# Designing an antibody against a small zinc finger protein

The starting design is an antibody Fv, modelled with loops from its heavy chain (HC) and light chain (LC) resting on a small CPxCG-related zinc finger protein from Desulfobulbales. The structures are model-generated, and all binding effects are predicted from them, not measured.

Target: MKQMKCPDCGAQSFYVKDPDDRFTISEFSLEGGALEYTGEEPEDERIEVLDESEIFCDRCAWHDRLRAIKPTK

Starting design: VH: QVQLQQPGTELVKPGASVKLSCKASGYDFTLFAMHWVKQRPGQGLEWIGHISPYNGNTNYNEKFKRMATLTVDKSSSTAYMQLSSLTSEDSAVYYCARGGGFRFGGLEYWGQGTSVTVSS VL: EIQMTQTTSSLSASLGDRVTISCRASQDIDYFLNWYQQKPDGTVKLLIYYASKLQSGVPSRFSGSGSGTDYSLTISNLEQEDIATYFCQQGYSYPLTFGGGTKLEIK

Here is the predicted structure of the unmutated complex.
């Protein structure tokens, strides 16, 4: 649970960027230990978040693959 | 509104340490990282590092890691930077700046800077 | 470490002019580029974030553009209060880094 935070600032709020439009994003939270979308966009407009997706911290400049902050075991 | 208050001037001797303060007001101190930036006279800006007041996590520019230490006091909404083993090359203005509360944000609010002079 | 280059260190212009200040990153920074104004008294203010987004309270005569490694700040209808040094800064990866600055002066 607590390992699913931004390693730089501790935030649990993140976003992903559309590969084709870098100004379009989907926000999500890892606070509950599972990924929850937090934006207002309809489900069919949400950008898929996978272990290999580049995710960005909502509060600082940290970004990496989602798998970098997920428990490995 | 948002204010970051820094003392104007610090005079220190070579080899000494100094602890610079940045008192924040007008926002929830725990929600935003505090950044520190150095500017030598007539020169550009260098990022020193930041600290999250929420959990105390720090990220340092390696260039400054051996001489700068960032801390916060949540109860007084004050961020601190201690600079150790000062030399004349450390004479500079040191700014604190609050990181953005938005995705994509920059350093949104800046203190007035503290001018540190290292001289015998 | 991403190096930020502002090749023009000083720029002279007249009141009412349109000026453009360039900034280049050593690698793609994915629009994570901010612009700051430093007045002669040392006061620093965020102007533009995420390449083109105008910070609240900043006059609309300031605008930003660019992508990848190449970004620009444009000041339209230059005013006396715009005399300052302008810095770009990348927010894509640590350590955060600034360009060397472009000092804007009045002819």
């Amino acid at each position: 649970m607590k390992q699913m935070k931004c390693p730089d600032c501790g935030a649990q709020s993140f976003y992903v960027k559309d590969p084709d439009d870098r100004f379009t994003i989907s926000e999500f939270s890892l606070e509950g230990g599972a990924l929850e979308y937090t934006g207002e966009e309809p489900e069919d407009e949400r950008i898929e978040v996978l272990d290999e997706s580049e995710i960005f911290c909502d509060r600082c400049a940290w970004h990496d693959r989602l798998r970098a902050i997920k428990p490995t075991k | 509104q948002v204010q970051l208050q820094q003392p104007g001037t610090e005079l220190v001797k070579p080899g000494a340490s100094v602890k610079l303060s940045c008192k924040a007001s007008g926002y929830d101190f725990t929600l935003f990282a505090m950044h520190w930036v150095k500017q030598r006279p007539g020169q550009g800006l260098e990022w020193i590092g930041h600290i999250s007041p929420y959990n105390g996590n720090t990220n340092y520019n390696e260039k400054f890691k051996r001489m700068a230490t960032l801390t916060v006091d949540k109860s007084s909404s004050t961020a601190y930077m201690q600079l150790s083993s000062l030399t004349s090359e450390d004479s500079a203005v040191y700014y604190c700046a609050r990181g953005g509360g938005f995705r994509f944000g920059g350093l949104e609010y800046w203190g007035q800077g503290t001018s540190v002079t290292v001289s015998s | 470490e991403i190096q930020m280059t502002q090749t023009t260190s000083s720029l002279s212009a007249s009141l009412g002019d349109r000026v453009t200040i360039s900034c280049r990153a050593s690698q793609d920074i994915d629009y994570f580029l901010n612009w700051y104004q430093q007045k002669p008294d040392g006061t620093v203010k965020l102007l533009i974030y995420y390449a083109s987004k105008l910070q609240s309270g900043v006059p609309s005569r300031f605008s930003g553009s660019g992508s990848g490694t190449d970004y620009s700040l444009t000041i339209s209808n230059l005013e006396q209060e715009d005399i300052a040094t302008y810095f770009c800064q990348q927010g894509y990866s640590y350590p955060l880094t600034f360009g060397g600055g472009t000092k804007l002066e009045i002819k």

Numbering is sequential along each chain. Antibody residues carry HC or LC; unprefixed residues belong to the target.

CDR-H2 meets the loop bearing D8 and C9. In CDR-H3, HC R103 and HC F104 lie on strand residues Y15 and I25, the arginine also pairing with E27. CDR-L1 and CDR-L2 gather around K17, R22 and F23, while CDR-L3 reaches A61 and H63.

Each mutant is built on the working design, the best so far, and replaces it only if predicted to bind better.

## Mutant 1

Do HC S52Y, HC R103P and LC G91N damage binding to the target?

Prediction: They don't; binding improves, and all three carry forward.

In CDR-H2, tyrosine stays against C9 and trades serine's hydrogen bond to that backbone for one to R59. Proline forfeits the E27 salt bridge but lies against Y15, I25, E27 and D58, while neighbouring HC F104 gains a backbone hydrogen bond to Y15. Proline's rigid ring may help shape the loop. LC N91, like the glycine before it, only grazes A61.

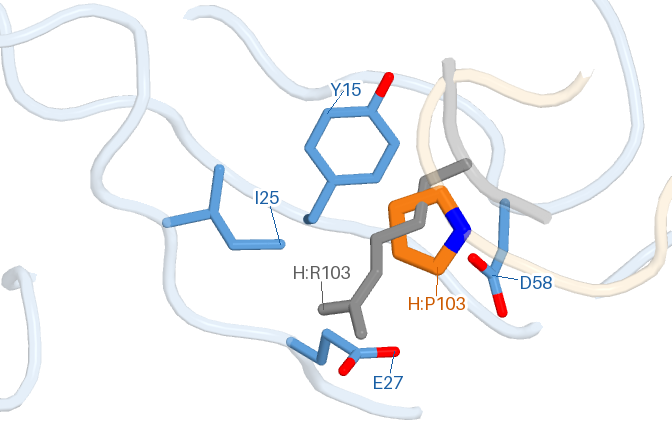
HC R103P beside Y15, I25, E27 and D58, with the old side chain gray, the new one orange and target residues blue. In every panel, a dashed line is a polar contact in that particular model; a bond that most other predictions lack is treated as absent in the text.

## Mutant 2

True or false: compared with the working design, do HC A33I, HC F102G and LC S93N change binding very little?

Prediction: False; binding improves, making this the working design.

In CDR-H1, isoleucine reaches C9, R59 and C60, where alanine made no lasting contact. Phenylalanine only brushed D58, whereas glycine bonds with it backbone to backbone. LC N93 adds a hydrogen bond to H63. These gains apparently outweigh a few losses elsewhere, though no substitution can be credited alone.

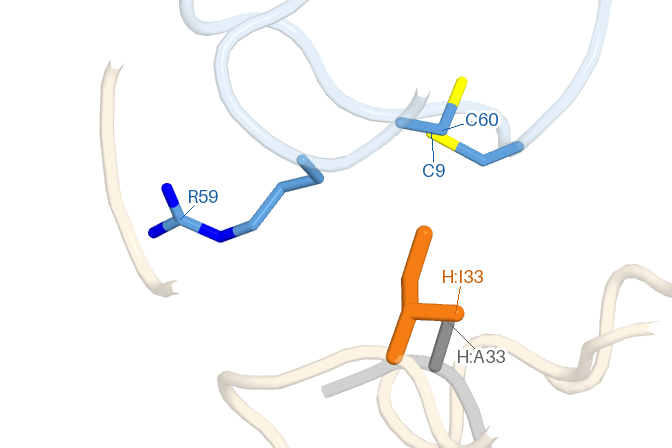
HC A33I with C9, R59 and C60.

## Mutant 3

Are HC L31A, HC I33L and LC Y94D favourable or unfavourable for binding?

Prediction: Neither; they look neutral, so the working design stands.

HC A31 keeps the hydrogen bond to R59, which comes from the backbone. Leucine, isoleucine's isomer, covers the same C9, R59 and C60. In CDR-L3, aspartate gives up tyrosine's contacts with D8, C60 and A61 and puts negative charge near D8. The contacts don't explain why this carries no apparent cost.

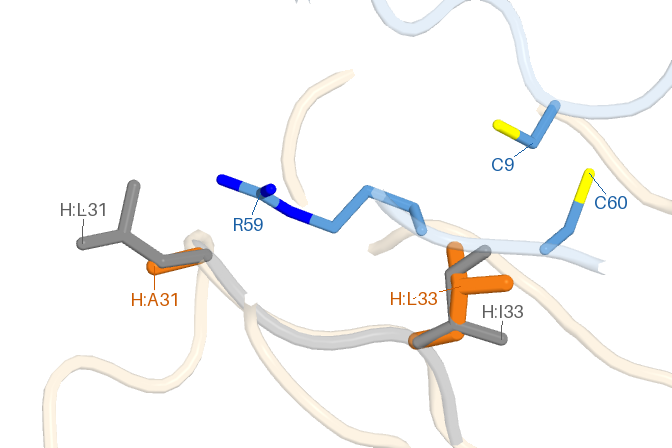
HC I33L and HC L31A with C9, R59 and C60.

## Mutant 4

Could HC N59S and LC Y50D cost the antibody some of its grip?

Prediction: Yes, the grip loosens greatly, and both are dropped.

The mutant has no reliable modelled pose, so only the earlier contacts can guide us. HC N59 hardly touched D8. LC Y50, in CDR-L2, hydrogen-bonded to K17 and the R22 backbone while lying against R22 and F23. Aspartate suits the local positive charge but lacks that reach and surface, making it the likelier cause.

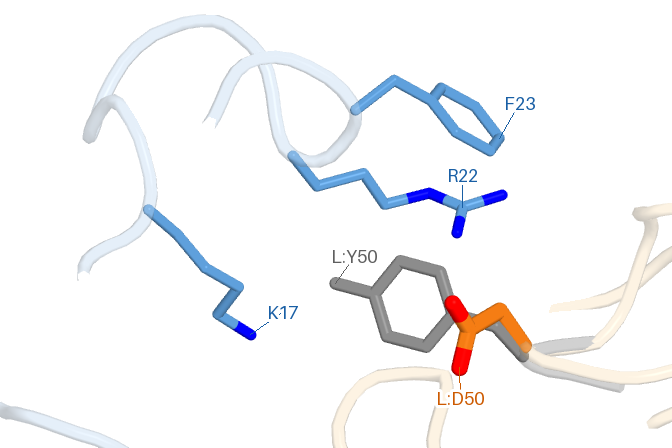
LC Y50D with K17, R22 and F23, overlaid on the earlier pose.

## Mutant 5

Do HC I33W, LC Y50W and LC Y94H harm binding?

Prediction: They do; binding suffers severely, and none is kept.

Three contact points change together, and the model cannot place the antibody with confidence. Tryptophan may be too bulky for isoleucine's spot beside C9 and C60. At LC 50 it remains aromatic but lacks tyrosine's hydroxyl. Histidine offers D8, C60 and A61 a smaller ring.

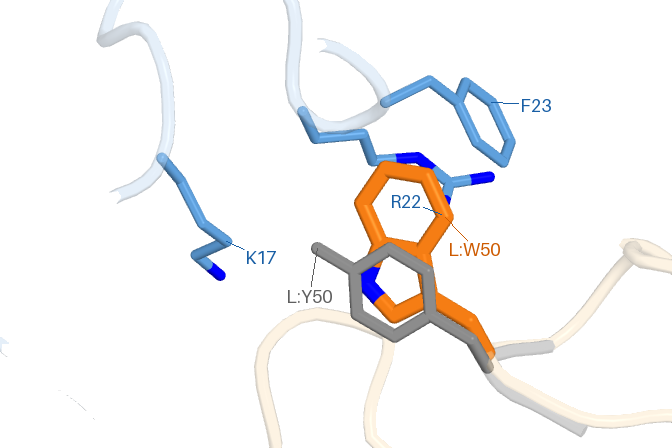
LC Y50W with K17, R22 and F23, superposed on the earlier pose.

## Mutant 6

True or false: do LC Y31R, LC Y50R and LC Y94L leave binding much as it is?

Prediction: False; binding deteriorates sharply, and the mutant is discarded.

No dependable pose emerges. The tyrosines at LC 31 and LC 50 both leaned on R22, and arginines there would plausibly repel it and K17. Leucine also removes the hydrogen bond from LC Y94 to the A61 backbone.

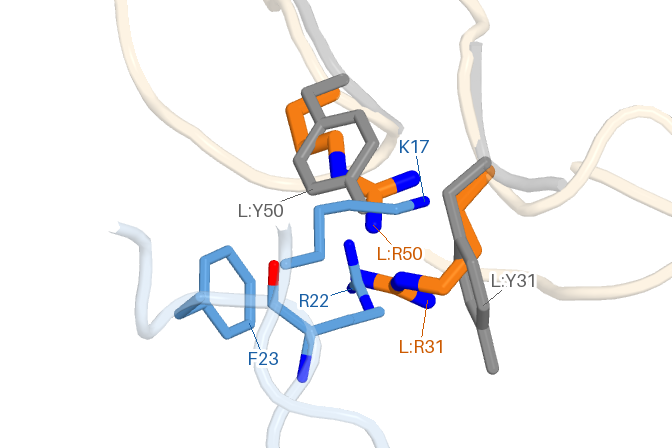
LC Y50R and LC Y31R with K17, R22 and F23, laid over the earlier pose.

## Mutant 7

Do HC I33Y, HC G102F and LC S52T favour or disfavour binding?

Prediction: They strongly disfavour it, so the working design remains.

The pose is uncertain. Tyrosine, like tryptophan, may crowd C9, R59 and C60. Phenylalanine could disturb glycine's backbone bond to D58, although the starting design accommodated it. Threonine alters a serine that hydrogen-bonded to R22.

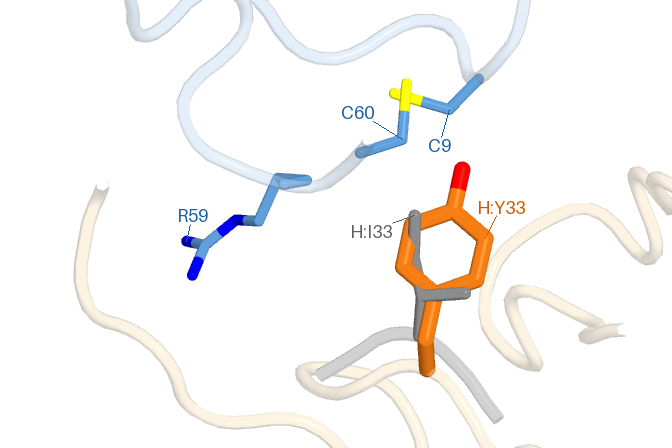
HC I33Y with C9, R59 and C60.

## Mutant 8

Might HC Y52H, HC N57K and HC P103D weaken the hold on the target?

Prediction: Yes, drastically; all three are rejected.

No convincing pose is found. HC Y52 covered C9, A11 and R59, and HC N57 bonded to the C9 backbone; histidine and lysine may fit that loop poorly. Aspartate replaces proline next to acidic E27, where repulsion is plausible.

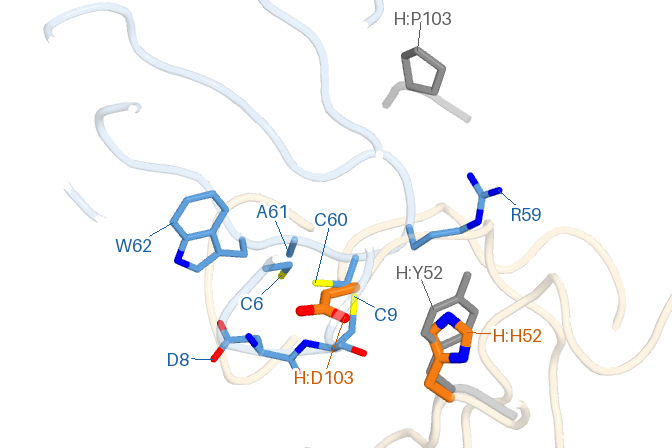
HC P103D and HC Y52H overlaid on the earlier pose, with target residues including D8, C9, R59 and C60.

## Mutant 9

Is binding damaged by LC D30E, LC Y31V and LC L96R?

Prediction: It is; binding suffers heavily, and nothing carries forward.

Without a trustworthy pose, the causes are guesses. Glutamate keeps the charge that paired with K17 but extends it farther. Valine removes the ring lying on R22. Arginine brings a long, charged side chain where leucine only skimmed A61.

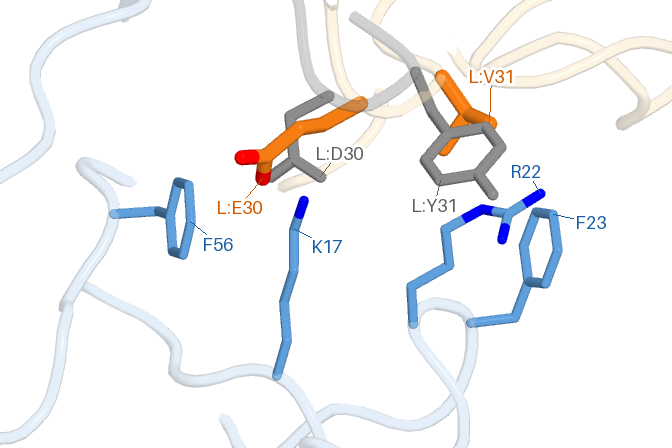
LC D30E and LC Y31V with K17, R22, F23 and F56.

## Mutant 10

True or false: do HC G102F, LC Y31N and LC Y94D make little difference to binding?

Prediction: False; binding deteriorates greatly, and the working design is unchanged.

The antibody shifts position. Phenylalanine loses the backbone bond to D58, LC N31 lets go of R22, and LC D94 holds nothing steadily. Contacts with R59 and F23 disappear elsewhere. Since mutant 3 tolerated LC Y94D, suspicion falls on the other two or the combination.

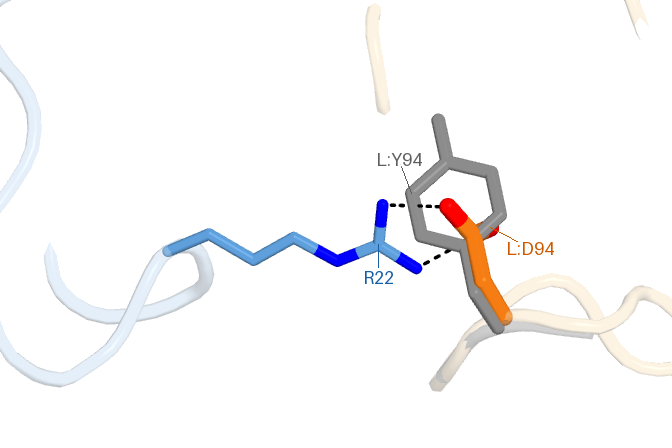
LC Y94D, with the previous antibody laid onto the new pose and R22 drawn.

## Mutant 11

Are LC K53L and LC Y94M helpful or harmful to binding?

Prediction: Helpful; both enter the working design.

Leucine rests on F23 as lysine did, offering that ring a nonpolar partner and removing positive charge from a basic neighbourhood. Flexible methionine gives up the bond to the A61 backbone but retains contact with D8, C60 and A61 and adds W62. HC H50 now meets C60 too. Better nonpolar packing is a reasonable explanation.

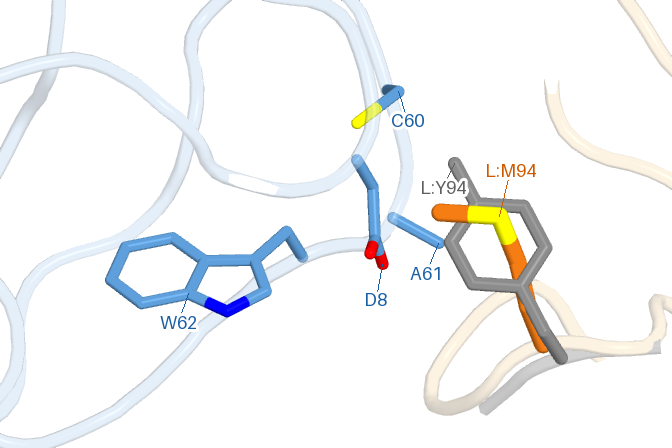
LC Y94M with D8, C60, A61 and W62.

## Mutant 12

Could HC G102N, LC F32N and LC Y92H loosen the antibody's grip?

Prediction: Yes, it loosens, and the mutant is set aside.

HC N102 loses even glycine's light touch on D58 and R59. LC N32 abandons phenylalanine's contact with F56. LC H92 keeps the backbone bond to H63 but no longer packs against it. Losing these aromatic contacts probably matters, alongside mixed changes in CDR-H3.

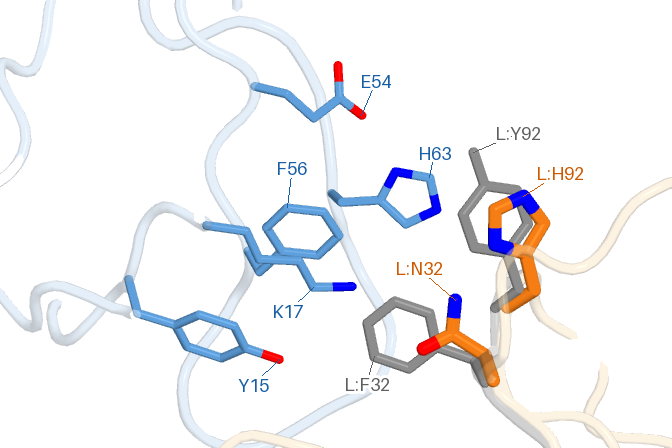
LC Y92H and LC F32N with Y15, K17, E54, F56 and H63.

## Mutant 13

Do HC T58Y, HC P103Y and LC Y50Q impair binding?

Prediction: They do; binding suffers, so none is adopted.

HC 58 stays marginal to D8. HC Y103 keeps Y15 and I25 and bonds to the R22 backbone, but leaves E27, while HC F104 stops packing on Y15. Of the many contacts made by LC Y50, glutamine preserves only its own backbone's bond to R22, again suggesting that tyrosine matters here.

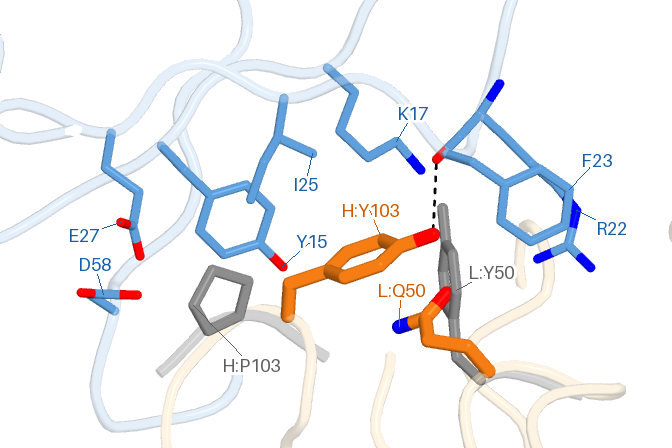
HC P103Y and LC Y50Q with target residues including Y15, K17, R22, F23 and I25.

## Mutant 14

True or false: is binding nearly unchanged by HC I33A, HC Y52S and LC N93R?

Prediction: False; it deteriorates steeply, and the working design stays.

The HC substitutions restore the small starting residues, stripping away most of their contact with C9, A11, R59 and C60. Arginine loses asparagine's hydrogen bond to H63. The result fits a need to keep the cysteine-bearing loops covered.

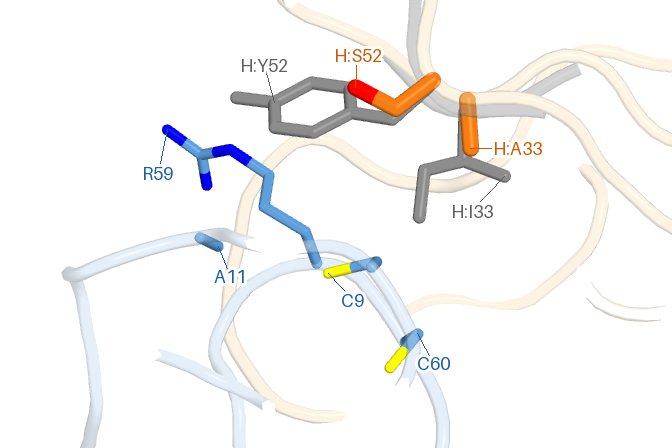
HC Y52S and HC I33A with C9, A11, R59 and C60.

## Mutant 15

Are HC L31I, HC Y52Q and HC G101L good or bad for binding?

Prediction: Bad; they are not retained.

Each removes a hydrogen bond to R59, two from the antibody's backbone and one from tyrosine. HC L101 does lean on R59, but glutamine scarcely reaches the surface tyrosine covered. The new packing seems a poor exchange for those bonds.

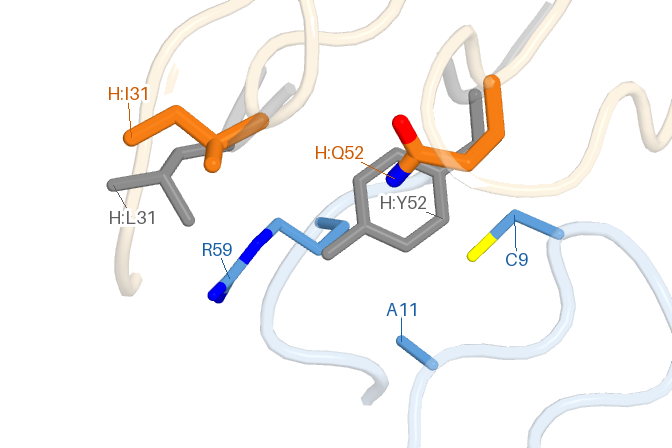
HC Y52Q and HC L31I with C9, A11 and R59.

## Mutant 16

Could HC P103T, HC F104Y and LC F32M cost some grip?

Prediction: Yes, the hold slackens, and all are dropped.

Threonine keeps Y15 and I25 and hydrogen-bonds to E27. However, HC Y104 retains only I25, losing both the packing and the backbone bond with Y15, and methionine leaves F56. The two phenylalanines appear to fit these strand residues better.

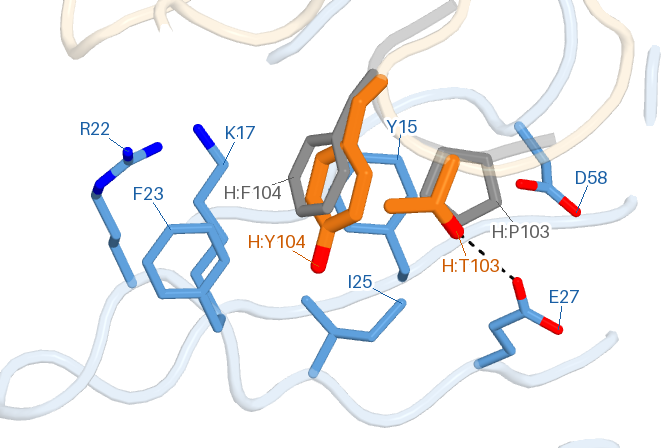
HC P103T and HC F104Y with target residues including Y15, I25 and E27.

## Mutant 17

Do HC G101Y, HC G102S and HC P103E hurt binding?

Prediction: They do; binding suffers, and the working design stands.

Tyrosine loses glycine's backbone bond to R59, as leucine did, and serine only brushes D58. Glutamate keeps Y15 and I25 and adds a backbone bond to Y15, but sits near E27 and D58, which probably repel it.

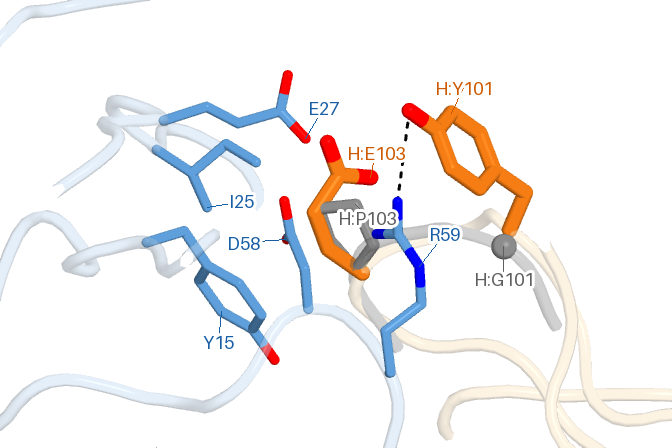
HC P103E and HC G101Y with Y15, I25, E27, D58 and R59.

## What this target wants from a binder

The best design is mutant 11, predicted to bind far better than the start, with a confidently modelled interface. It carries HC A33I, HC S52Y, HC F102G, HC R103P, LC K53L, LC G91N, LC S93N and LC Y94M.

Final design: VH: QVQLQQPGTELVKPGASVKLSCKASGYDFTLFIMHWVKQRPGQGLEWIGHIYPYNGNTNYNEKFKRMATLTVDKSSSTAYMQLSSLTSEDSAVYYCARGGGGPFGGLEYWGQGTSVTVSS VL: EIQMTQTTSSLSASLGDRVTISCRASQDIDYFLNWYQQKPDGTVKLLIYYASLLQSGVPSRFSGSGSGTDYSLTISNLEQEDIATYFCQQNYNMPLTFGGGTKLEIK

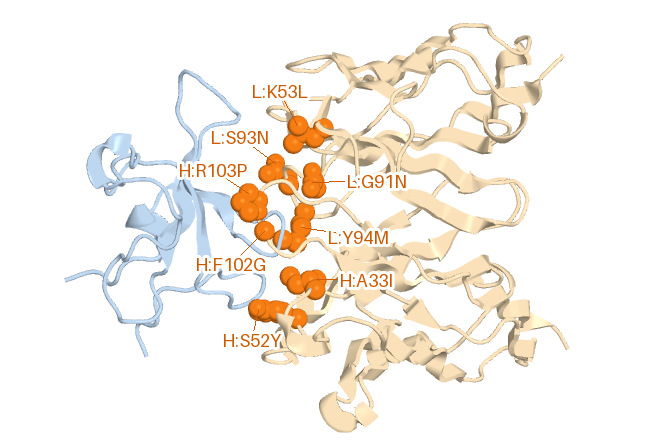
The final complex, with the target pale blue, the antibody pale orange and side chains that differ from the start as orange spheres.

Substitutions came in groups, so preferences at individual positions are inferences. Around C9, R59 and C60, the predictions favour isoleucine or leucine at HC 33, tyrosine at HC 52, and backbone hydrogen bonds to R59 from HC 31 and HC G101. Over Y15 and I25, they favour a glycine-rich loop ending in HC P103 and HC F104.

Around K17, R22 and F23, they favour aspartate at LC 30, tyrosines at LC 31 and LC 50, and nonpolar leucine at LC 53. LC F32 and LC Y92 supply rings for F56 and H63, LC N93 bonds to H63, and LC M94 reaches W62.

The predictions argue against aromatic bulk at HC 33, larger residues at HC 101, acids at HC 103, added positive charge beside K17 and R22, and replacing the aromatic side chains that hold the final interface.